Side-chain swaps in a minibinder against an ACB domain-containing protein

The binder covered a surface made of helices and adjoining loops on its target, an ACB domain-containing protein from Opisthokonta. At one end, a loop presented methionine, phenylalanine and aspartate. At the other, helical leucines lay among polar side chains, and a glutamine and a lysine sat on the helix following the loop.

Target sequence, possibly one domain of the full protein: MSDPASTGNSDFIKAAADVKNLATKPNNEELLQLYALFKQSISGDNTSACPGMFDLQGKAKWSAWEKVKGTSKEDAQAQYIALVKQLQGKN

Starting minibinder, 93 residues: SAEADARVRAIVAHYMRLLAGHLEEGLAASEIGDLAGQIVYFRKVIPIKRRLLRVLRAQPEMTPFLRYTIRELIANIRKDQRNLRRAIEEYRQ

This is the structural model for those sequences.
């Protein structure tokens, strides 16, 4: 289940809603970090198989999630909240 | 043969570079819930992948690597087509 409410963290739940209303479009690195921290926050470590050779989006997302392996759900939630706040501060 | 596989790898590398040019668009649309952007993305990349499939099917030597590559591409095109259909249905609600 990829529902932010499952964390019980109201600041994280709010950040996940706020990301859809960012005034400035995040760049590629920022989008991948948002995805990775979101997945780590809810599901923990990546245990999925690496996507196939033609799934470029899937491979980029998978690799980003793999890089945050070992981060606790709570720490990932805090990092996600901080990243969304940082992105909101971009004019 | 090794030469046939090298030729297939070069063809695939060319098309993967074309597809990579659209990666940022697709990631942005996906992560911010931009259904219209997702539709545009799939409408751009599916034809590119279908053209690659046609080129791969035209190769004179059907090596095990070519057969595997075609199978993976077909599965990926089908996945993109399902995602496009889903995005269109959701967008029109």
């Amino acid at each position: 289940m990829s529902d932010p409410a499952s964390t019980g963290n109201s600041d994280f739940i709010k950040a996940a809603a706020d990301v859809k209303n960012l005034a400035t479009k995040p760049n590629n690195e920022e989008l991948l970090q948002l995805y990775a921290l979101f997945k780590q926050s809810i599901s923990g470590d990546n245990t999925s198989a690496c996507p196939g050779m033609f799934d470029l989006q899937g491979k980029a997302k998978w690799s980003a999630w793999e890089k945050v392996k070992g981060t606790s759900k709570e720490d990932a939630q805090a990092q996600y909240i901080a990243l969304v706040k940082q992105l909101q501060g971009k004019n | 043969s090794a030469e046939a596989d090298a030729r297939v790898r070069a063809i695939v590398a060319h098309y993967m570079r074309l597809l990579a040019g659209h990666l940022e668009e697709g990631l942005a649309a996906s992560e911010i819930g931009d259904l219209a952007g997702q539709i545009v993305y799939f409408r751009k990349v599916i034809p590119i992948k279908r053209r690659l499939l046609r080129v791969l099917r035209a190769q004179p030597e059907m090596t095990p690597f070519l057969r595997y590559t075609i199978r993976e591409l077909i599965a990926n095109i089908r996945k993109d087509q399902r995602n496009l259909r889903r995005a269109i249905e959701e967008y029109r609600q």

At the start, binder helix 1 ran from target Phe54 and Leu56, past Gln57 and Lys61, to Asn28, Leu31 and Tyr35. Side chains from binder helices 2 and 3 also gathered around target Phe54. All structures and effects on binding were computed predictions, and none was measured. Each candidate was made from, and compared with, the best design so far, called the working design.

Candidate 1. The swap p.Glu24His replaced a helix 1 glutamate that rested against target Asn28. The candidate ranked better and became the working design. His24 kept that contact, reached target Lys25 and Asn27, and hydrogen-bonded to the backbone of Pro26. Binder Leu27 also met target Leu31 and binder Ile32 met target Lys20, although binder Glu31 lost its salt bridge to target Lys61. Histidine probably suited this loop because its ring can both pack and donate a hydrogen bond.

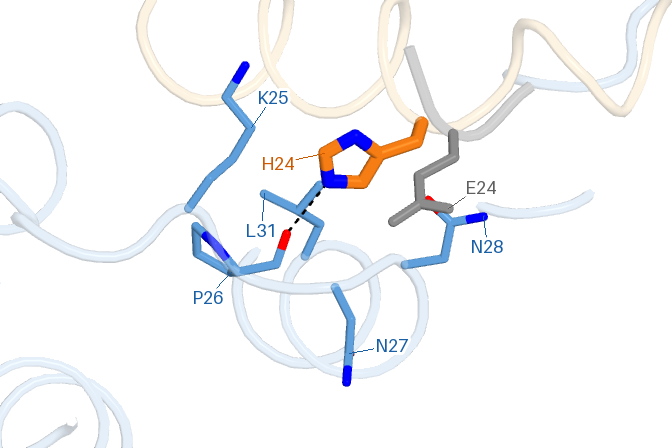
The p.Glu24His swap, with the old side chain in gray, the new one in orange, and target Lys25, Pro26, Asn27, Asn28 and Leu31 in blue. Throughout, dashed lines are the polar contacts of just the one model drawn; the discussion ignores those that don't recur across predictions.

Candidate 2. In helix 3, p.Thr69Val altered a threonine lying against target Phe54. Predicted binding was about the same, and Thr69 stayed. Valine touched the same ring. The two side chains have similar branched shapes, so shape seemed to matter more here than the hydroxyl.

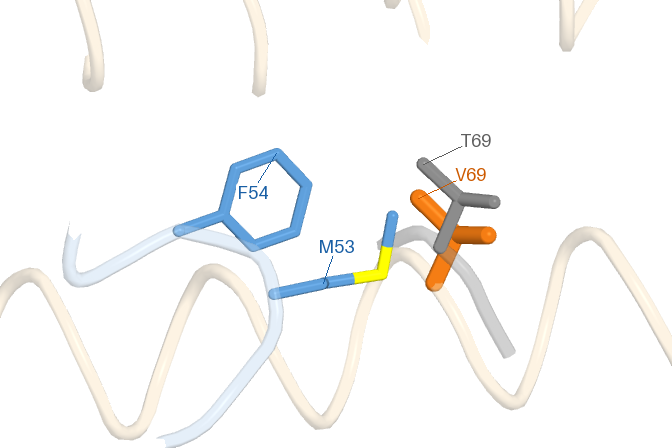
The p.Thr69Val swap beside target Met53 and Phe54.

Candidate 3. With p.His24Pro, proline replaced the histidine that contacted target Lys25, Asn27, Asn28 and the Pro26 backbone. This candidate underperformed in silico and was set aside. Pro24 only grazed target Asn28 and Leu31. Binder Leu27 and Ile32 lost target Leu31 and Lys20, respectively, while binder Glu31 gained target Tyr35. Proline cannot donate the hydrogen bond and tends to distort helices, and either could have contributed.

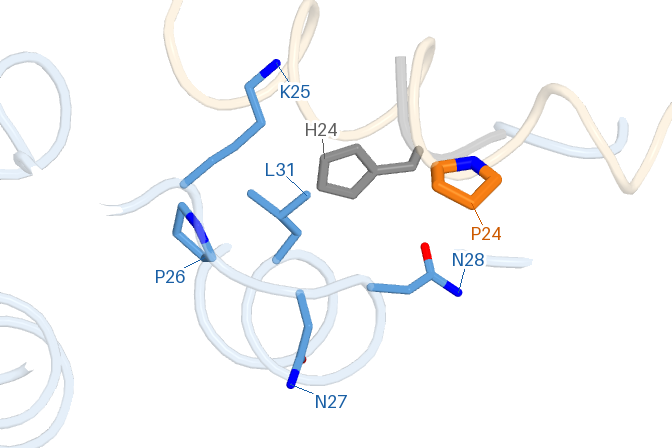
The p.His24Pro swap with target Lys25 through Asn28, and Leu31.

Candidate 4. The helix 3 swap p.Lys79Ala shortened a lysine that formed a salt bridge with target Asp55. The ranking hardly moved, so the working design kept Lys79. Alanine made no lasting target contact, and a hydrogen bond appeared between binder Tyr41 and target Gln57. The salt bridge apparently added little, as is common for charge pairs exposed to water.

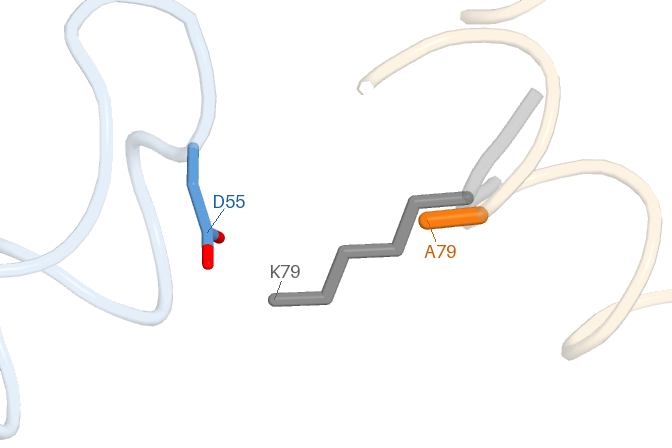
The p.Lys79Ala swap and target Asp55.

Candidate 5. Adjacent helix 1 residues changed together in p.Ser30Asp and p.Glu31Val. Ser30 had hydrogen-bonded to target Lys61, and Glu31 had leaned on target Leu31. The pair came out ahead in the prediction, and both were carried forward. Asp30 formed a salt bridge with target Lys61, while Val31 settled against target Leu31 and Leu34. Binder Ala28 gained target Lys25 and Leu31, and the backbone of binder Gly26 hydrogen-bonded to target Gln57. The charge pair or the better nonpolar match could have helped, and this candidate alone could not separate them.

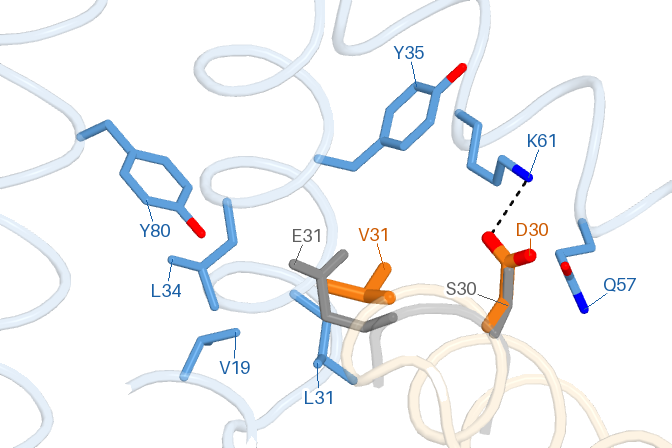
The p.Ser30Asp and p.Glu31Val swaps among target residues including Leu31, Leu34, Tyr35 and Lys61.

Candidate 6. Here p.His24Arg was combined with p.Val45Ile. His24 had lain along target Lys25 to Asn28, whereas Val45, in helix 2, had no stable target contact. The result was a poorer predicted binder, and neither swap was kept. Arg24 touched target Asn28 but lost the Pro26 hydrogen bond and brought its positive charge near Lys25. Ile45 stayed off the interface. Binder Leu23 lost target Leu56 and binder Ala28 lost target Lys25, though binder Lys49 bonded to the target Phe54 backbone. Repulsion and a poorer loop fit were plausible causes, but the arginine was not tested alone.

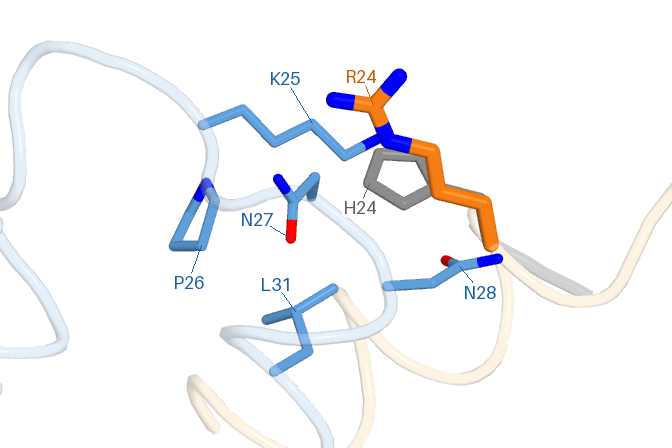
The p.His24Arg swap near target Lys25, Pro26, Asn27 and Asn28.

Candidate 7. The swaps p.Val12Gly and p.Leu19Tyr both fell in helix 1, where Val12 had contacted target Phe54 and Leu19 had just brushed target Leu56. The candidate ranked about level with the working design and was not adopted. Gly12 gave up its contact, while Tyr19 lay against target Leu56 and hydrogen-bonded to the Phe54 backbone. Binder Asn76 gained target Asp55, and binder Leu23 lost target Leu56. A gain may have offset a loss, or both swaps may have mattered little.

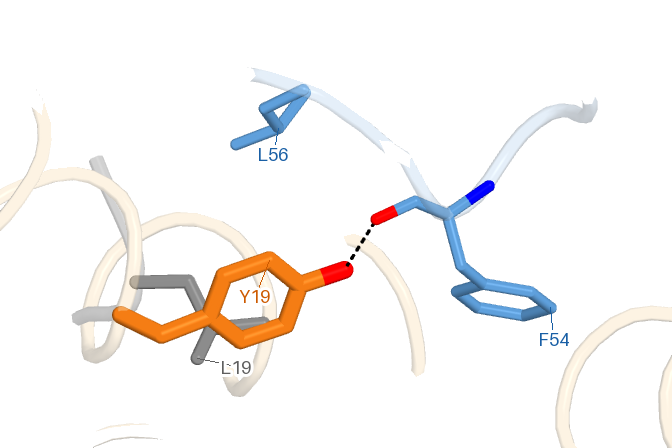
The p.Leu19Tyr swap with target Phe54 and Leu56.

Candidate 8. In p.Ile32Leu, a helix 1 isoleucine touching target Lys20 was exchanged for its isomer. This candidate was predicted to bind better and became the working design. Binder Leu32 contacted target Val19, Pro26 and Leu31 instead. Moving the branch point one carbon outward probably let the side chain fit this nonpolar cluster, and leucine's greater preference for helices may also have helped.

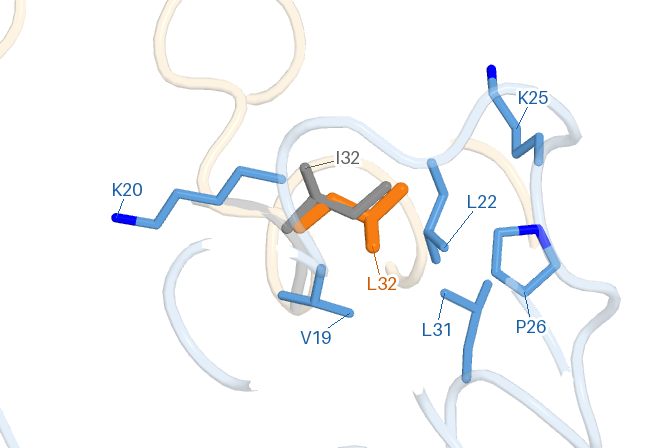
The p.Ile32Leu swap among target Val19, Lys20, Leu22, Lys25, Pro26 and Leu31.

Candidate 9. The swap p.Leu19Ile changed the helix 1 leucine that skimmed target Leu56. The prediction was essentially unchanged, and Leu19 remained. Ile19 sat more firmly on that residue, while binder Leu27 traded target Gln57 for Leu31. As with tyrosine at this position, closer contact with target Leu56 brought no evident benefit.

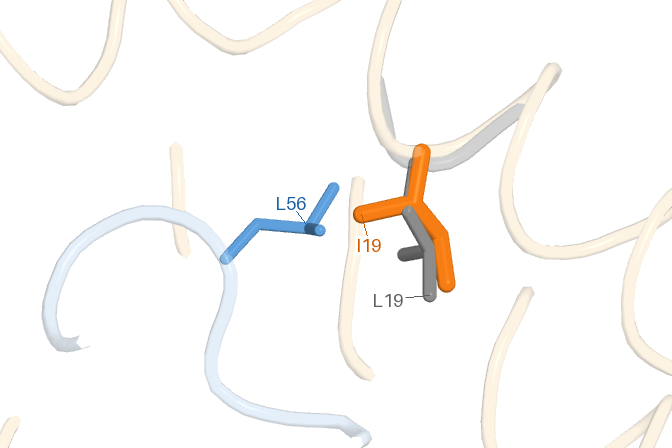
The p.Leu19Ile swap next to target Leu56.

Candidate 10. With p.Asp30His, histidine replaced the helix 1 aspartate paired with target Lys61. It ranked neither better nor worse, leaving Asp30 in place. His30 hydrogen-bonded to that lysine and lay against both it and target Tyr35. A polar partner for the lysine seemed sufficient without a negative charge.

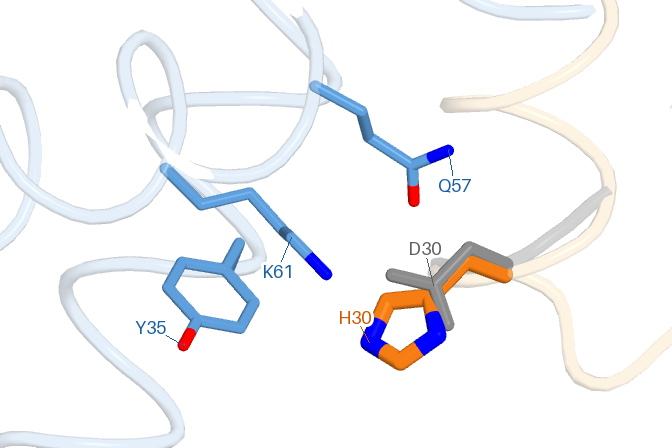
The p.Asp30His swap with target Tyr35, Gln57 and Lys61.

Candidate 11. Aromatic rings entered helices 1 and 3 through p.Ala20Phe and p.Lys79Tyr. Ala20 had scarcely reached target Leu56, and Lys79 had paired with target Asp55. In silico the candidate roughly matched the working design, which stood. Phe20 and Tyr79 made only glancing contact with those same residues, and the salt bridge was gone. Neither ring appeared to find a surface to bury itself against.

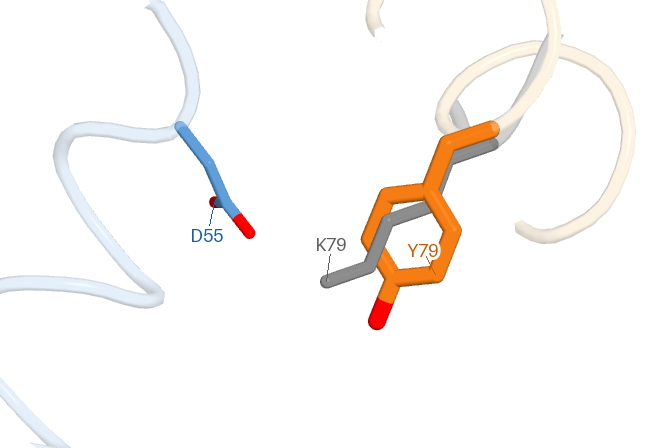
The p.Lys79Tyr swap beside target Asp55.

Candidate 12. Two helix 1 side chains shrank in p.Leu23Val and p.Leu32Ala. Binder Leu23 had touched target Gln57, and binder Leu32 had sat among target Val19, Pro26 and Leu31. The candidate came out behind in the prediction, so both leucines were retained. Val23 shifted to target Leu56, and Ala32 made only faint contact with target Lys20. Binder His24 and Ala28 lost target Lys25 and binder Leu27 lost target Asn28, although His24 and Leu27 picked up target Leu31. Vacating the nonpolar cluster was a likely cost, but an effect of Val23 could not be excluded.

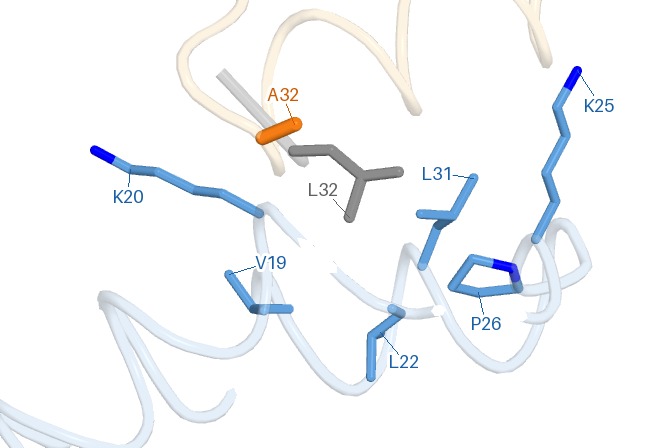
The p.Leu32Ala swap with target residues including Val19, Lys20, Pro26 and Leu31.

Candidate 13. The swap p.Ala20Leu enlarged the helix 1 alanine at the fringe of target Leu56. Predicted binding held steady, and Ala20 was kept. Like phenylalanine before it, leucine hardly reached that residue, suggesting that this position was poorly placed to add packing.

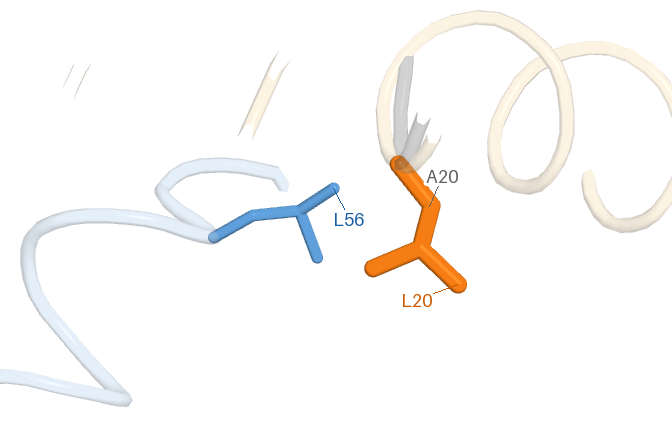
The p.Ala20Leu swap and target Leu56.

Candidate 14. In helix 1, p.Gly26Gln added a side chain where glycine had made only slight contact with target Gln57. The candidate ranked worse and was dropped. Gln26 rested on that glutamine, and binder Leu27 gained a backbone hydrogen bond to it along with contact to target Leu31. These added contacts did not explain the decline.

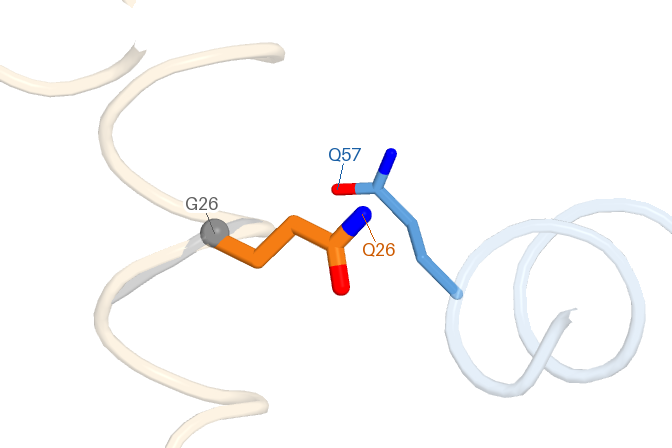
The p.Gly26Gln swap next to target Gln57.

Candidate 15. Helix 3 received p.Leu73Arg and p.Lys79Leu. Leu73 had pressed against target Phe54, and Lys79 had formed the salt bridge to target Asp55. The pair was predicted to bind worse and was not carried forward. Arg73 still touched target Phe54 and hydrogen-bonded to its backbone, while Leu79 had no steady partner. Binder Leu52 and Glu72 lost target Phe54 and Met53, respectively, as binder Phe65 and Tyr68 took up those contacts. Because other replacements of Lys79 had been tolerated, a charge disturbing the packing around the phenylalanine seemed the likelier cause, though neither swap was isolated.

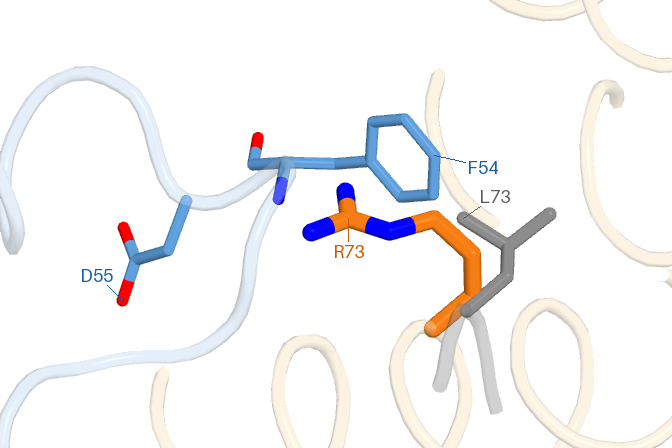
The p.Leu73Arg swap with target Phe54 and Asp55.

Candidate 16. The swap p.Arg86Ile replaced a helix 3 arginine that had no persistent contact with the target. It made no appreciable difference to the ranking, and Arg86 stayed. Isoleucine found no partner either, consistent with a position outside the interface.

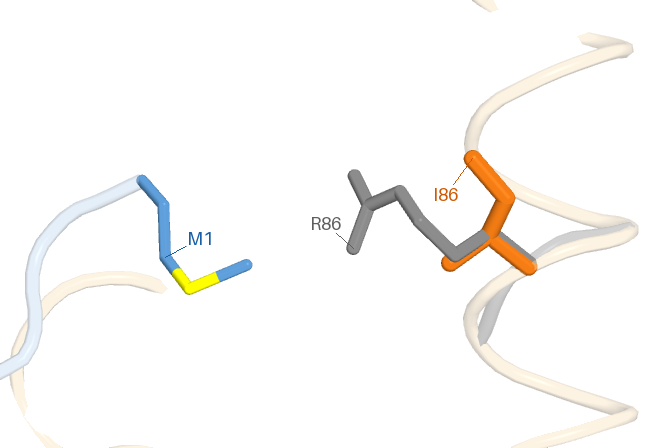
The p.Arg86Ile swap, drawn with target Met1.

Candidate 17. In helix 2, p.Leu52Met changed a leucine that bordered target Phe54. The candidate was a comparable predicted binder, and the working design was unchanged. Met52 preserved the contact, so another nonpolar side chain of similar size apparently served as well.

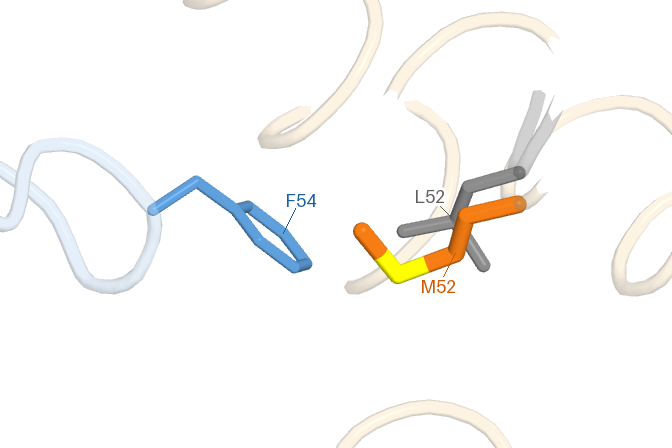
The p.Leu52Met swap beside target Phe54.

Candidate 18. With p.Asp30Ser, the helix 1 aspartate paired with target Lys61 returned to the starting serine. The two designs came out about even in the prediction, and Asp30 was retained. Ser30 made a hydrogen bond to the lysine in place of the salt bridge. Since Val31 was still present, this pointed to p.Glu31Val as the main source of the gain in candidate 5.

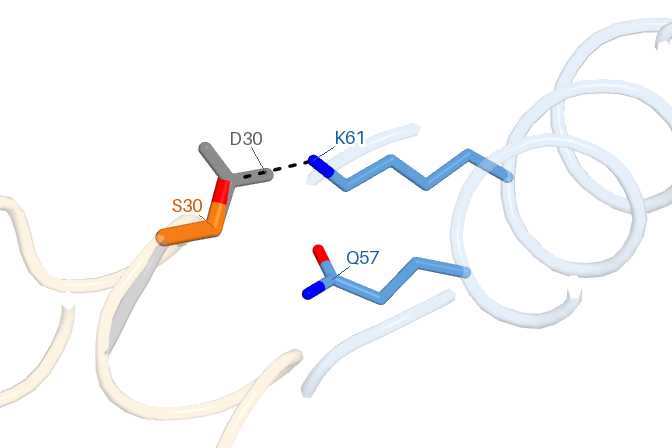
The p.Asp30Ser swap with target Gln57 and Lys61.

The best design overall was candidate 8, which carried p.Glu24His, p.Ser30Asp, p.Glu31Val and p.Ile32Leu. It ranked far better than the start, and its interface was predicted with confidence.

Final sequence: SAEADARVRAIVAHYMRLLAGHLHEGLAADVLGDLAGQIVYFRKVIPIKRRLLRVLRAQPEMTPFLRYTIRELIANIRKDQRNLRRAIEEYRQ

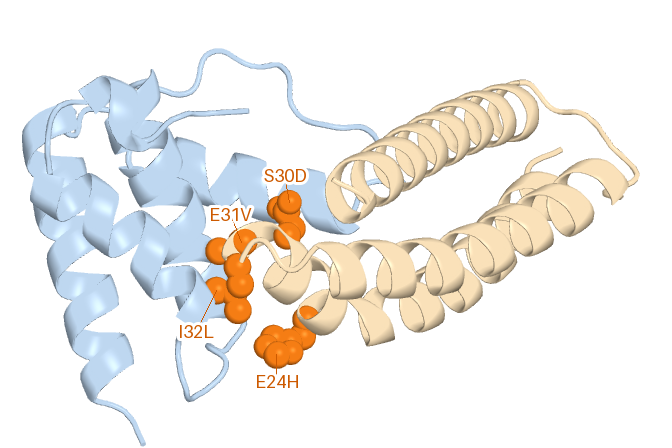
The final complex, with the target in pale blue, the binder in pale orange, and side chains that differ from the start as orange spheres.

The predictions favored a binder whose helix 1 fitted closely against the target's Lys25 to Asn28 stretch and the nonpolar patch beside it. Histidine was the best residue tried at binder position 24, where it packed along the loop and hydrogen-bonded to its backbone. Valine was favored at binder position 31, facing target Leu31 and Leu34, and leucine at binder position 32, facing target Val19, Pro26 and Leu31. Binder Leu23, Leu27 and Ala28 completed this face, though the last two were never varied. At binder position 30, aspartate, serine and histidine were about equally acceptable partners for target Lys61.

At the other end, the modelled interface surrounded target Phe54 with binder Val12, Met16, Leu52, Thr69, Glu72, Leu73 and Asn76. The predictions tolerated nonpolar replacements of similar size at binder positions 52 and 69. They showed no need for the salt bridge from position 79, and no reward for the residues tried at positions 19, 20 and 86.

The predictions argued against proline at binder position 24 and glutamine in place of Gly26. With less certainty, because each came with a second swap, they also disfavored arginine at position 24 near target Lys25, alanine at position 32 where leucine reached the nonpolar patch, and arginine at position 73 against target Phe54.